# Designing a minibinder for a bacterial PDZ protein

The target is a PDZ domain-containing protein from Bacteroidota.

Target sequence: MGKSSFKVSMGIMPDYTFSGNGVLVDGVSENRPAEKAGVKTGDVIIQLGEHKVSDVQTYMQALNKFNKGQSTKVKLLRGKEELTLDLTF

Starting binder sequence: SFLEALEELFEQFEKVETYKEFEKVLQRAQQVAQSEGSAAAEDFALLLAAFYELLFGYQEDGGGPFTPSQRKDYNRALRKFKRFIRKVRRSQ

Computed backbone of the complex, before any changes:
């Protein structure tokens, strides 16, 4: 537990100006869960585990459902393809 | 004004060297976003959430100065904040 309270994060920079459905990935931090899972800049995250992601707000709410060390599926759009990646927090 | 508060916050974020310092400025920024009832303030809250998501893992480094990789990420985030401020300024 220590002196800090942790939430999980996958280490992306969401594009807060994206107006479509989902979260547009505008950056991926080195050696963080998103990079290790294969998330790339330009991906649009649409689901995290069983939680649909429609914007940055719902994305952040979905993150609160997970704990450090937990594995889940990340569903995203890459161009016209829908991909499902295995991600561990 | 909201714009003046944003410019002051940017200067504070520029001085951040550690995650603990980032959290302190972030808390102040969140209060500014909550006290303003505009669409621009809602966008600012989303920008802050994006900062948090990007930098969250840095707290596990024990609170020391940002590494070069972390500084690069942080500087990218600052550039997006500066772009946001310019957008607000144009709308004034």
């Amino acid at each position: 537990m220590g002196k800090s309270s942790f939430k999980v994060s996958m280490g992306i920079m969401p594009d807060y100006t994206f107006s479509g459905n989902g979260v547009l990935v505008d950056g991926v931090s080195e050696n963080r869960p998103a990079e290790k899972a294969g998330v790339k800049t330009g991906d649009v995250i649409i689901q995290l585990g069983e939680h649909k992601v429609s914007d940055v707000q719902t994305y952040m709410q979905a993150l609160n459902k997970f704990n450090k060390g937990q594995s889940t599926k990340v569903k995203l759009l890459r161009g016209k393809e829908e991909l499902t990646l295995d991600l561990t927090f | 004004s909201f714009l003046e508060a944003l410019e002051e916050l940017f200067e504070q974020f520029e001085k951040v060297e550690t995650y603990k310092e980032f959290e302190k400025v972030l808390q102040r920024a969140q209060q500014v976003a909550q006290s303003e009832g505009s669409a621009a303030a809602e966008d600012f809250a989303l920008l802050l959430a994006a900062f948090y998501e990007l930098l969250f893992g840095y707290q596990e480094d024990g609170g020391g100065p940002f590494t070069p990789s972390q500084r690069k990420d942080y500087n990218r985030a600052l550039r997006k904040f500066k772009r946001f401020i310019r957008k607000v300024r144009r709308s004034q």

Nothing here is measured in a laboratory: every structure and outcome is a computed prediction.

## Trial 1

After the binder substitutions Y58G and Q59L, does predicted binding go down?

Result: No, it goes up, and this design becomes the template, the best so far and the basis for further substitutions. Binder loop residue Tyr58 only grazes target Ser29, and neither new residue holds a steady contact. The binder shifts, and its Glu60 gains a salt bridge to target Arg32. Glycine's flexibility may let the loop settle differently, though the two substitutions are not separated.

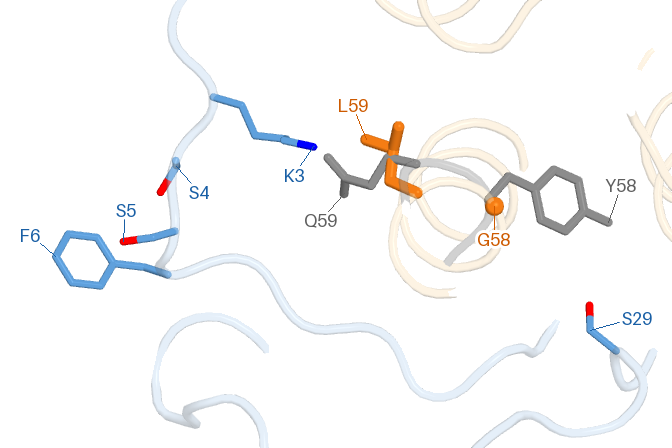
Y58G and Q59L near target Lys3 to Phe6 and Ser29, with old side chains gray, new ones orange and target residues blue. These views use one predicted model apiece and draw its polar contacts as dashes; a bond that most other predictions lack is treated as absent in the text.

## Trial 2

Do L46R and R76F undermine what the template does well?

Result: Yes, predicted binding is far weaker. Binder Leu46 rests against target Val56 and Gln57, whereas Arg46 lies against target Tyr16 in a shifted pose. Binder Phe76 still touches target Met13 and Asp26 but lacks arginine's salt bridge and hydrogen bond to Asp26. Either loss could be responsible.

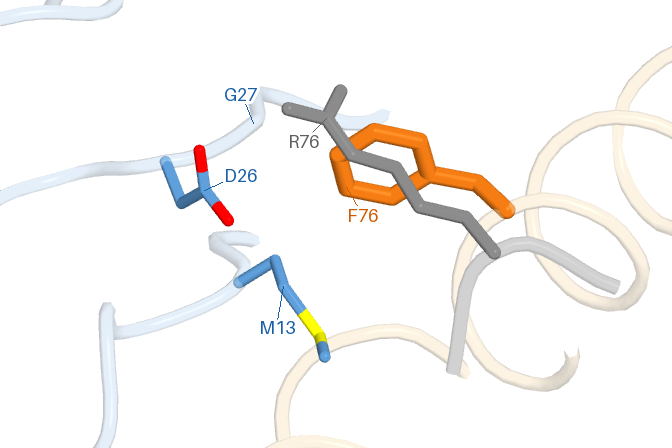
R76F beside target Met13, Asp26 and Gly27.

## Trial 3

What are D43E and E53S likely to do to binding?

Result: They are predicted to diminish it greatly. Binder position 43 touches target Tyr16 either way. Binder Glu53, however, hydrogen bonds to target Ser9, Tyr59 and the backbone of Met10 and Gly11, while Ser53 offers just a backbone bond to Ser9 and contact with Pro14. Serine is probably too short to maintain that network.

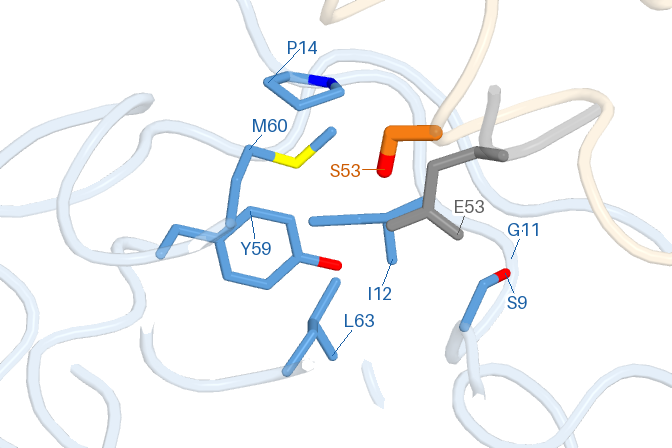
E53S with target residues including Ser9, Gly11, Pro14 and Tyr59.

## Trial 4

With R76N and K80M, does predicted binding fall?

Result: Yes, steeply. Binder Arg76 and Lys80 both form salt bridges with target Asp26. In the altered pose, Asn76 merely brushes target Met13, and Met80 lies across Met13, Asp15, Tyr16 and Asp26. The added packing seems a poor exchange for two positive charges beside an aspartate.

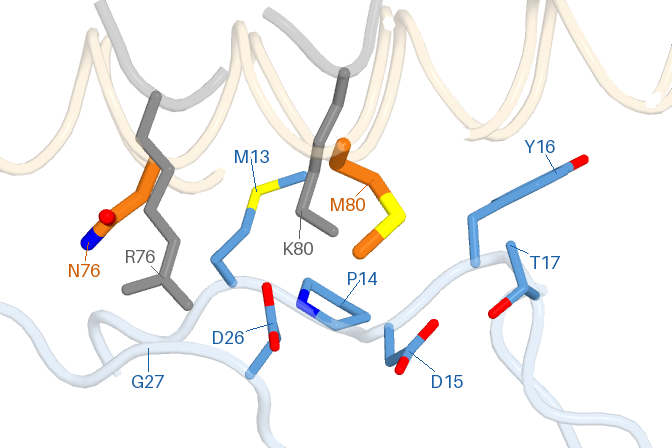
R76N and K80M near target Met13, Asp15, Tyr16 and Asp26.

## Trial 5

Do F56L and F84L undercut the template?

Result: Yes, modelled binding is much poorer. Binder Leu56 meets target Ser9 as Phe56 does, but Leu84 hardly reaches target Tyr16, against which Phe84 sits. Losing contact between aromatic rings is a plausible cost, although position 56 may contribute.

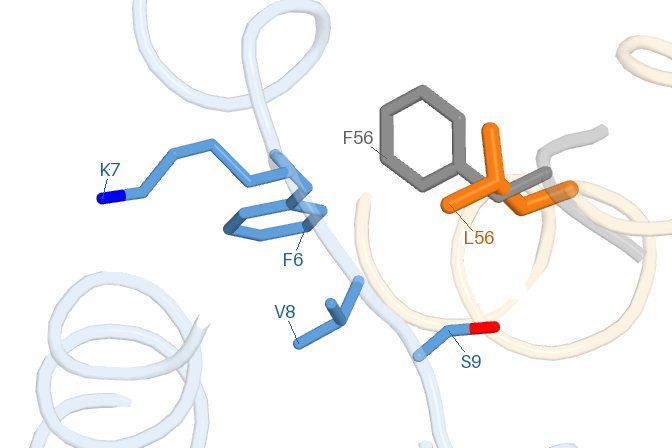
F56L alongside target Phe6, Lys7, Val8 and Ser9.

## Trial 6

What effect on binding should we expect from D43Q and E53N?

Result: Predicted binding diminishes. Binder Gln43 nearly loses the contact Asp43 makes with target Tyr16. Asn53 trades glutamate's network for hydrogen bonds to target Ser9 and the Val8 backbone, plus packing against Phe6 and Met60. The binder also moves, separating its Leu46 from target Val56 and its Ala49 from Met60. These losses may outweigh the new contacts.

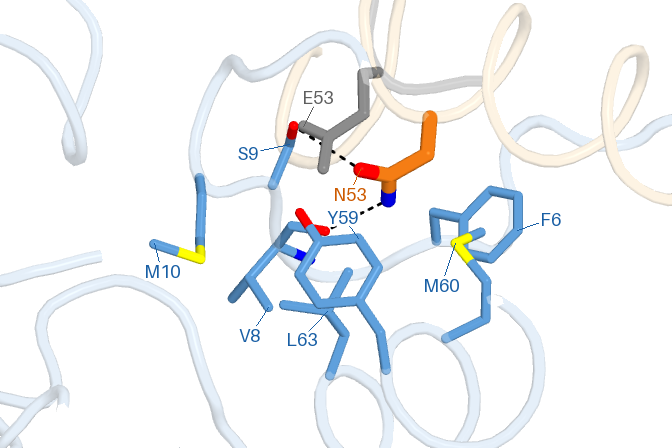
E53N among target residues including Phe6, Val8, Ser9 and Met60.

## Trial 7

After L47K and E60S, does predicted binding drop?

Result: Yes, by a wide margin. In the template, binder Leu47 leans on target Tyr16, and Glu60 pairs with target Arg32 and Lys68. Putting a charge at a hydrophobic contact and removing salt bridges could both hurt, but the variant cannot be placed reliably, so its contacts are unknown.

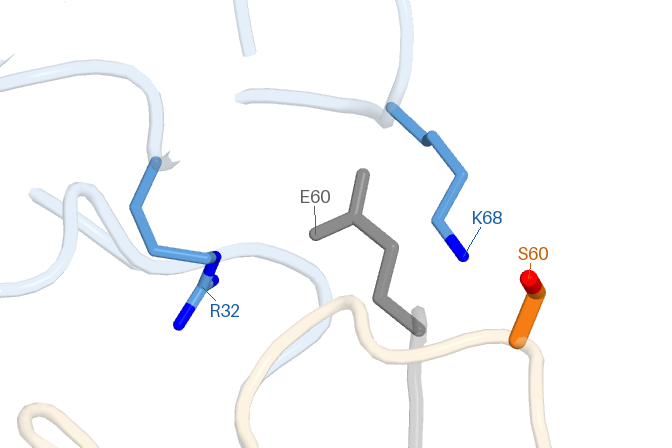
E60S with target Arg32 and Lys68.

## Trial 8

Do Q27Y and D73N erode the template's hold on the target?

Result: Yes, the prediction is far worse. In the template, binder Gln27 touches target Met1, and Asp73 hydrogen bonds to target Ser29. Tyrosine adds bulk and asparagine removes a charge, but the new pose is too uncertain to show which matters.

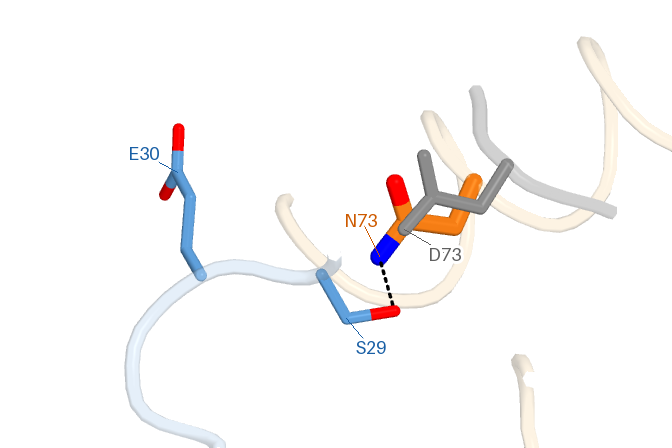
D73N with target Ser29 and Glu30.

## Trial 9

How are E23D and K24R likely to affect binding?

Result: They are predicted to weaken it sharply, although both preserve charge. Binder Glu23 reaches target Met1 and the shorter Asp23 does not, while position 24 has no lasting contact either way. Elsewhere, binder Glu53 loses its bond to the target Gly11 backbone and Ala50 gains packing. These small changes do not readily explain so large a decline.

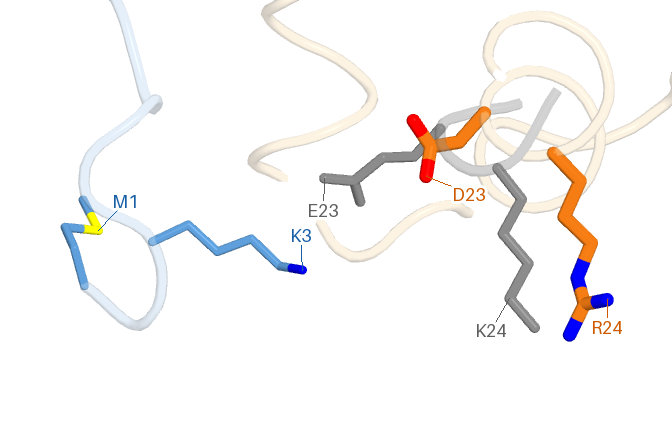
E23D and K24R with target Met1 and Lys3.

## Trial 10

With L26A, E53N, L54F and K87M, does predicted binding go down?

Result: No, it rises, and all four enter the template. Binder Leu54 only skims target Ser29, whereas Phe54 nestles against Gly11, Ile12, Met13 and Ser29, with a backbone hydrogen bond to Arg32. Asn53 again bonds to target Val8 and Ser9. Met87 gains contact with target Thr17, and binder position 26 stays off the interface. The pose shifts, and binder Glu60 loses both salt bridges.

E53N is also part of the setback in trial 6, so its partners appear to matter. The larger ring at 54 may fill space that leucine leaves open, but its contribution is not isolated.

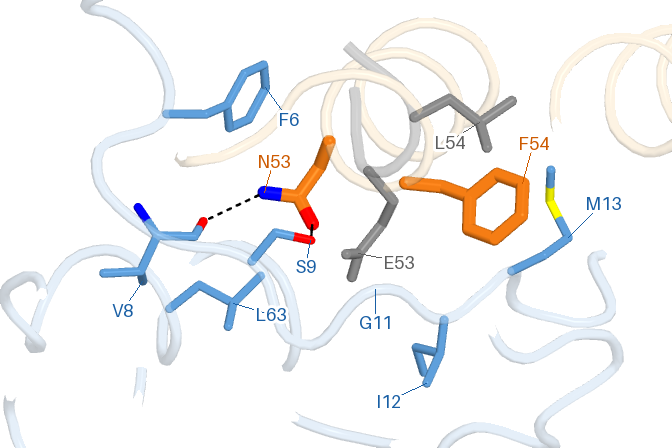
E53N and L54F near target Phe6, Val8, Ser9 and Gly11 to Met13.

## Trial 11

Do L46F and D73Y undermine the new template?

Result: Yes, computed binding is far poorer. Binder Phe46 keeps leucine's contact with target Gln57 but loses Val56. Tyr73 touches target Ser29 without aspartate's hydrogen bond, and neighbouring binder Lys72 loses its salt bridge to target Glu30. One or both rings may be too bulky for their sites.

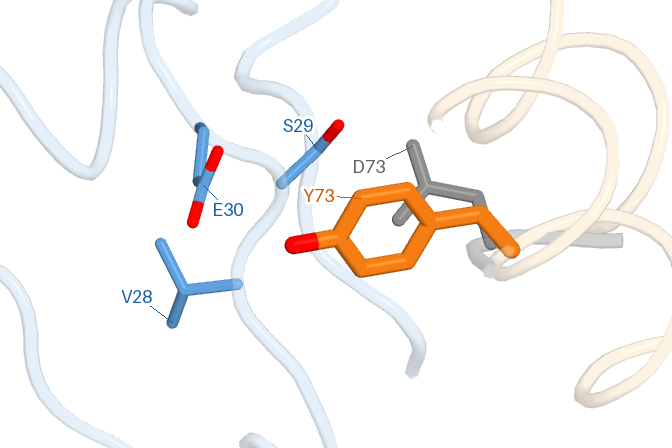
D73Y beside target Val28, Ser29 and Glu30.

## Trial 12

What are Y52K and D61E likely to do to binding?

Result: Next to nothing, by prediction, so the template stands. Binder Tyr52 contacts target Met1, Gly2 and Phe6 and bonds to the Lys3 backbone, while Lys52 retains only Phe6. Either acid at binder position 61 just grazes the target. The contacts of position 52 with the target's first few residues therefore look dispensable.

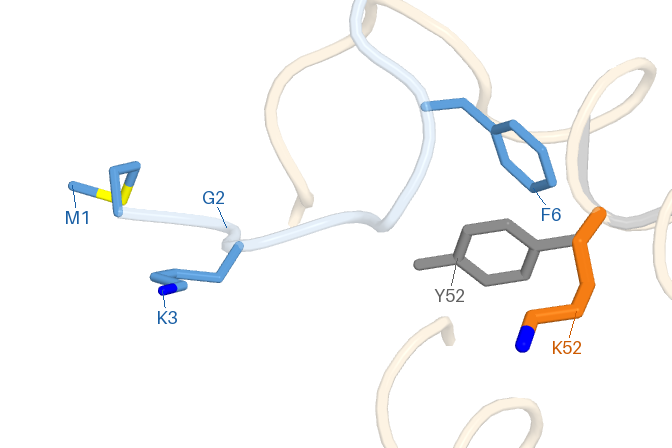
Y52K near target Met1, Gly2, Lys3 and Phe6.

## Trial 13

After F44M, F51L, N53T and D61E, does predicted binding decline?

Result: No, it stays about level, and none is carried forward. Binder Leu51 preserves contact with target Met13, while Met44 and Glu61 make no steady contact. Thr53 gives up asparagine's hydrogen bonds and sits against target Phe6, Tyr59 and Met60. As the pose shifts, binder Phe56 gains packing along target Phe6 to Val8, which may compensate.

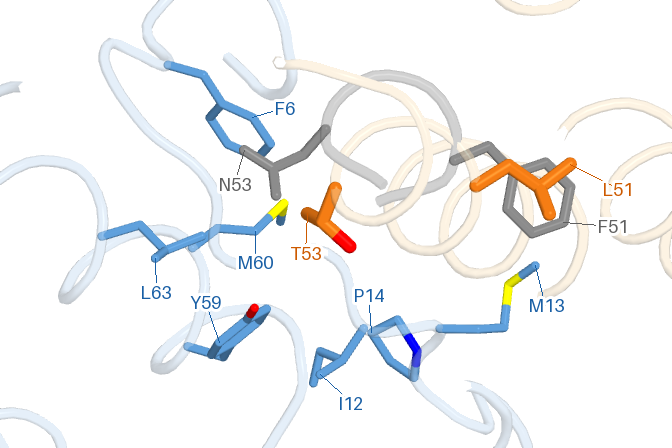
N53T and F51L near target Phe6, Met13, Tyr59 and Met60.

## Trial 14

Do N53W and R83Q undercut the template's strengths?

Result: Yes, predicted binding suffers badly. Binder Trp53 reaches target Leu63 and Asn64, but of asparagine's hydrogen bonds it keeps only the backbone one to Ser9. Gln83 loses arginine's faint contact with target Asp15 and Thr17. Binder Gly57 and Gly58 also lose backbone bonds to target Arg32 and Phe6, respectively, suggesting that the large ring disturbs the nearby loop.

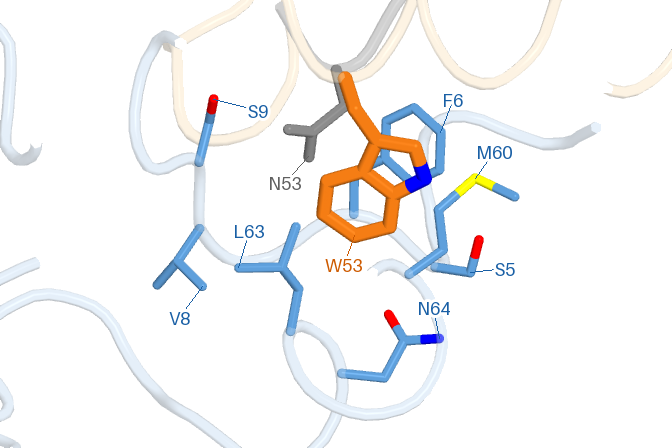
N53W among target residues including Phe6, Ser9, Leu63 and Asn64.

## Trial 15

What should we expect E23V and R76F to do to binding?

Result: They are predicted to enhance it, and both join the template. Binder Val23 drops glutamate's marginal contact with the target's N-terminus. Phe76 gives up a hydrogen bond to the target Asp26 backbone and lies against Met13, Asp26 and Gly27, a surface that may suit a flat ring.

R76F also appears in the large loss of trial 2. There it accompanies L46R and removes a salt bridge that Arg76 no longer makes here, and either difference could explain the contrast.

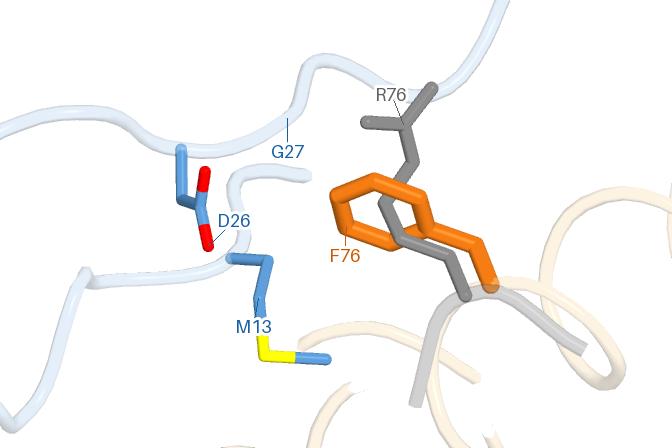
R76F with target Met13, Asp26 and Gly27.

## Trial 16

With Q30D and A49L, does predicted binding fall?

Result: No, it holds roughly steady, and the template is unchanged. Binder Gln30 and Ala49 scarcely meet the target. Asp30 now hydrogen bonds to the target Met1 backbone, and Leu49 touches target Lys3 and Phe6. Binder Leu46 loses target Val56, however, perhaps cancelling those gains.

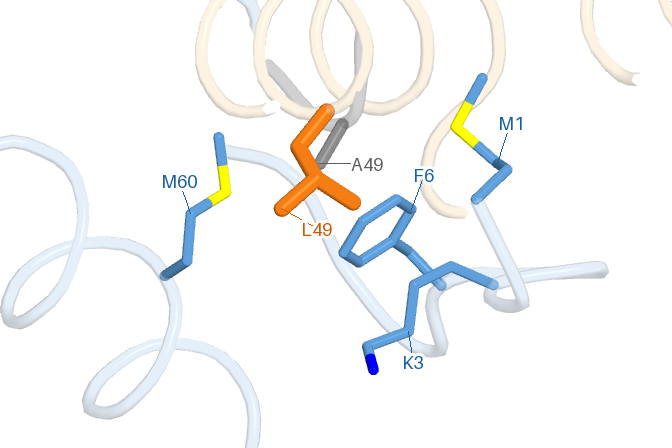
A49L near target Met1, Lys3, Phe6 and Met60.

## Trial 17

Do Q30V, G58Y, K72R and F84M undermine the template?

Result: Yes, modelled binding is much weaker. Binder Val30 touches target Met1, while Arg72 and Met84 preserve the contacts with target Glu30 and Tyr16. Tyr58 rests on target Arg32 but loses glycine's backbone hydrogen bonds to Phe6 and Lys68, and binder Gly57 loses its bond to Arg32. Together with trial 1, this suggests that the loop needs a shape glycine adopts easily.

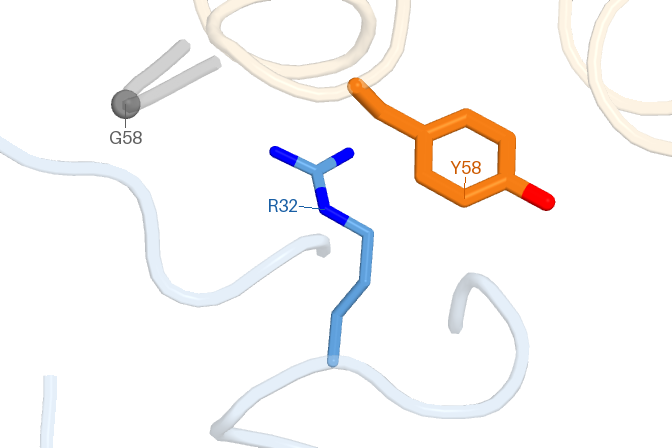
G58Y beside target Arg32, with the old binder laid onto the new pose.

## What the predictions favor

The best design comes from trial 15 and is predicted to bind far better than the start, with a confidently modelled interface. It carries E23V, L26A, E53N, L54F, Y58G, Q59L, R76F and K87M.

Final binder sequence: SFLEALEELFEQFEKVETYKEFVKVAQRAQQVAQSEGSAAAEDFALLLAAFYNFLFGGLEDGGGPFTPSQRKDYNFALRKFKRFIRMVRRSQ

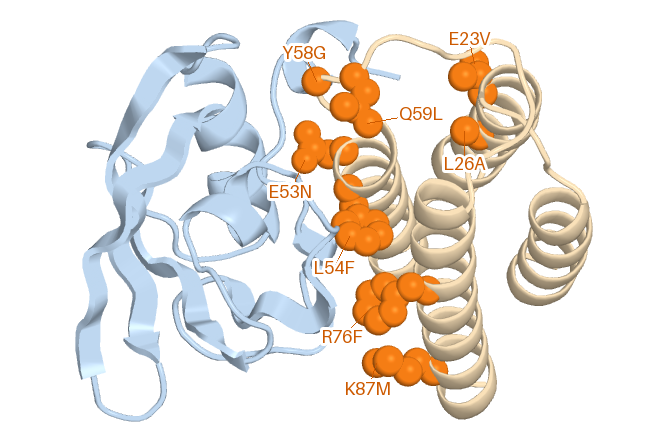
The final complex, with the target pale blue, the binder pale orange and side chains that differ from the start as orange spheres.

Every trial combines substitutions, so preferences at single positions are inferences. On the binder's third helix, the predictions favor hydrophobic side chains: Leu46 against target Val56 and Gln57, Leu47 against Tyr16, phenylalanine or leucine at 51 against Met13, and Phe54 across Gly11 to Met13. Among them, binder Asn53 hydrogen bonds to target Val8 and Ser9, though threonine is tolerated in one combination. In the following loop, Gly57 and Gly58 bond to the target through their backbones.

On the fourth helix, the favored design pairs binder Lys72 with target Glu30, Asp73 with Ser29, Lys80 with Asp26, and Arg83 with Asp15. Binder Phe76 covers target Met13 and Gly27, while Phe84 and Met87 meet target Tyr16.

The predictions argue against arginine or phenylalanine at binder position 46, serine or tryptophan at 53, and tyrosine at 58. They also discourage replacing binder Asp73, loosening the packing around target Tyr16, or leaving target Asp26 without a positively charged partner.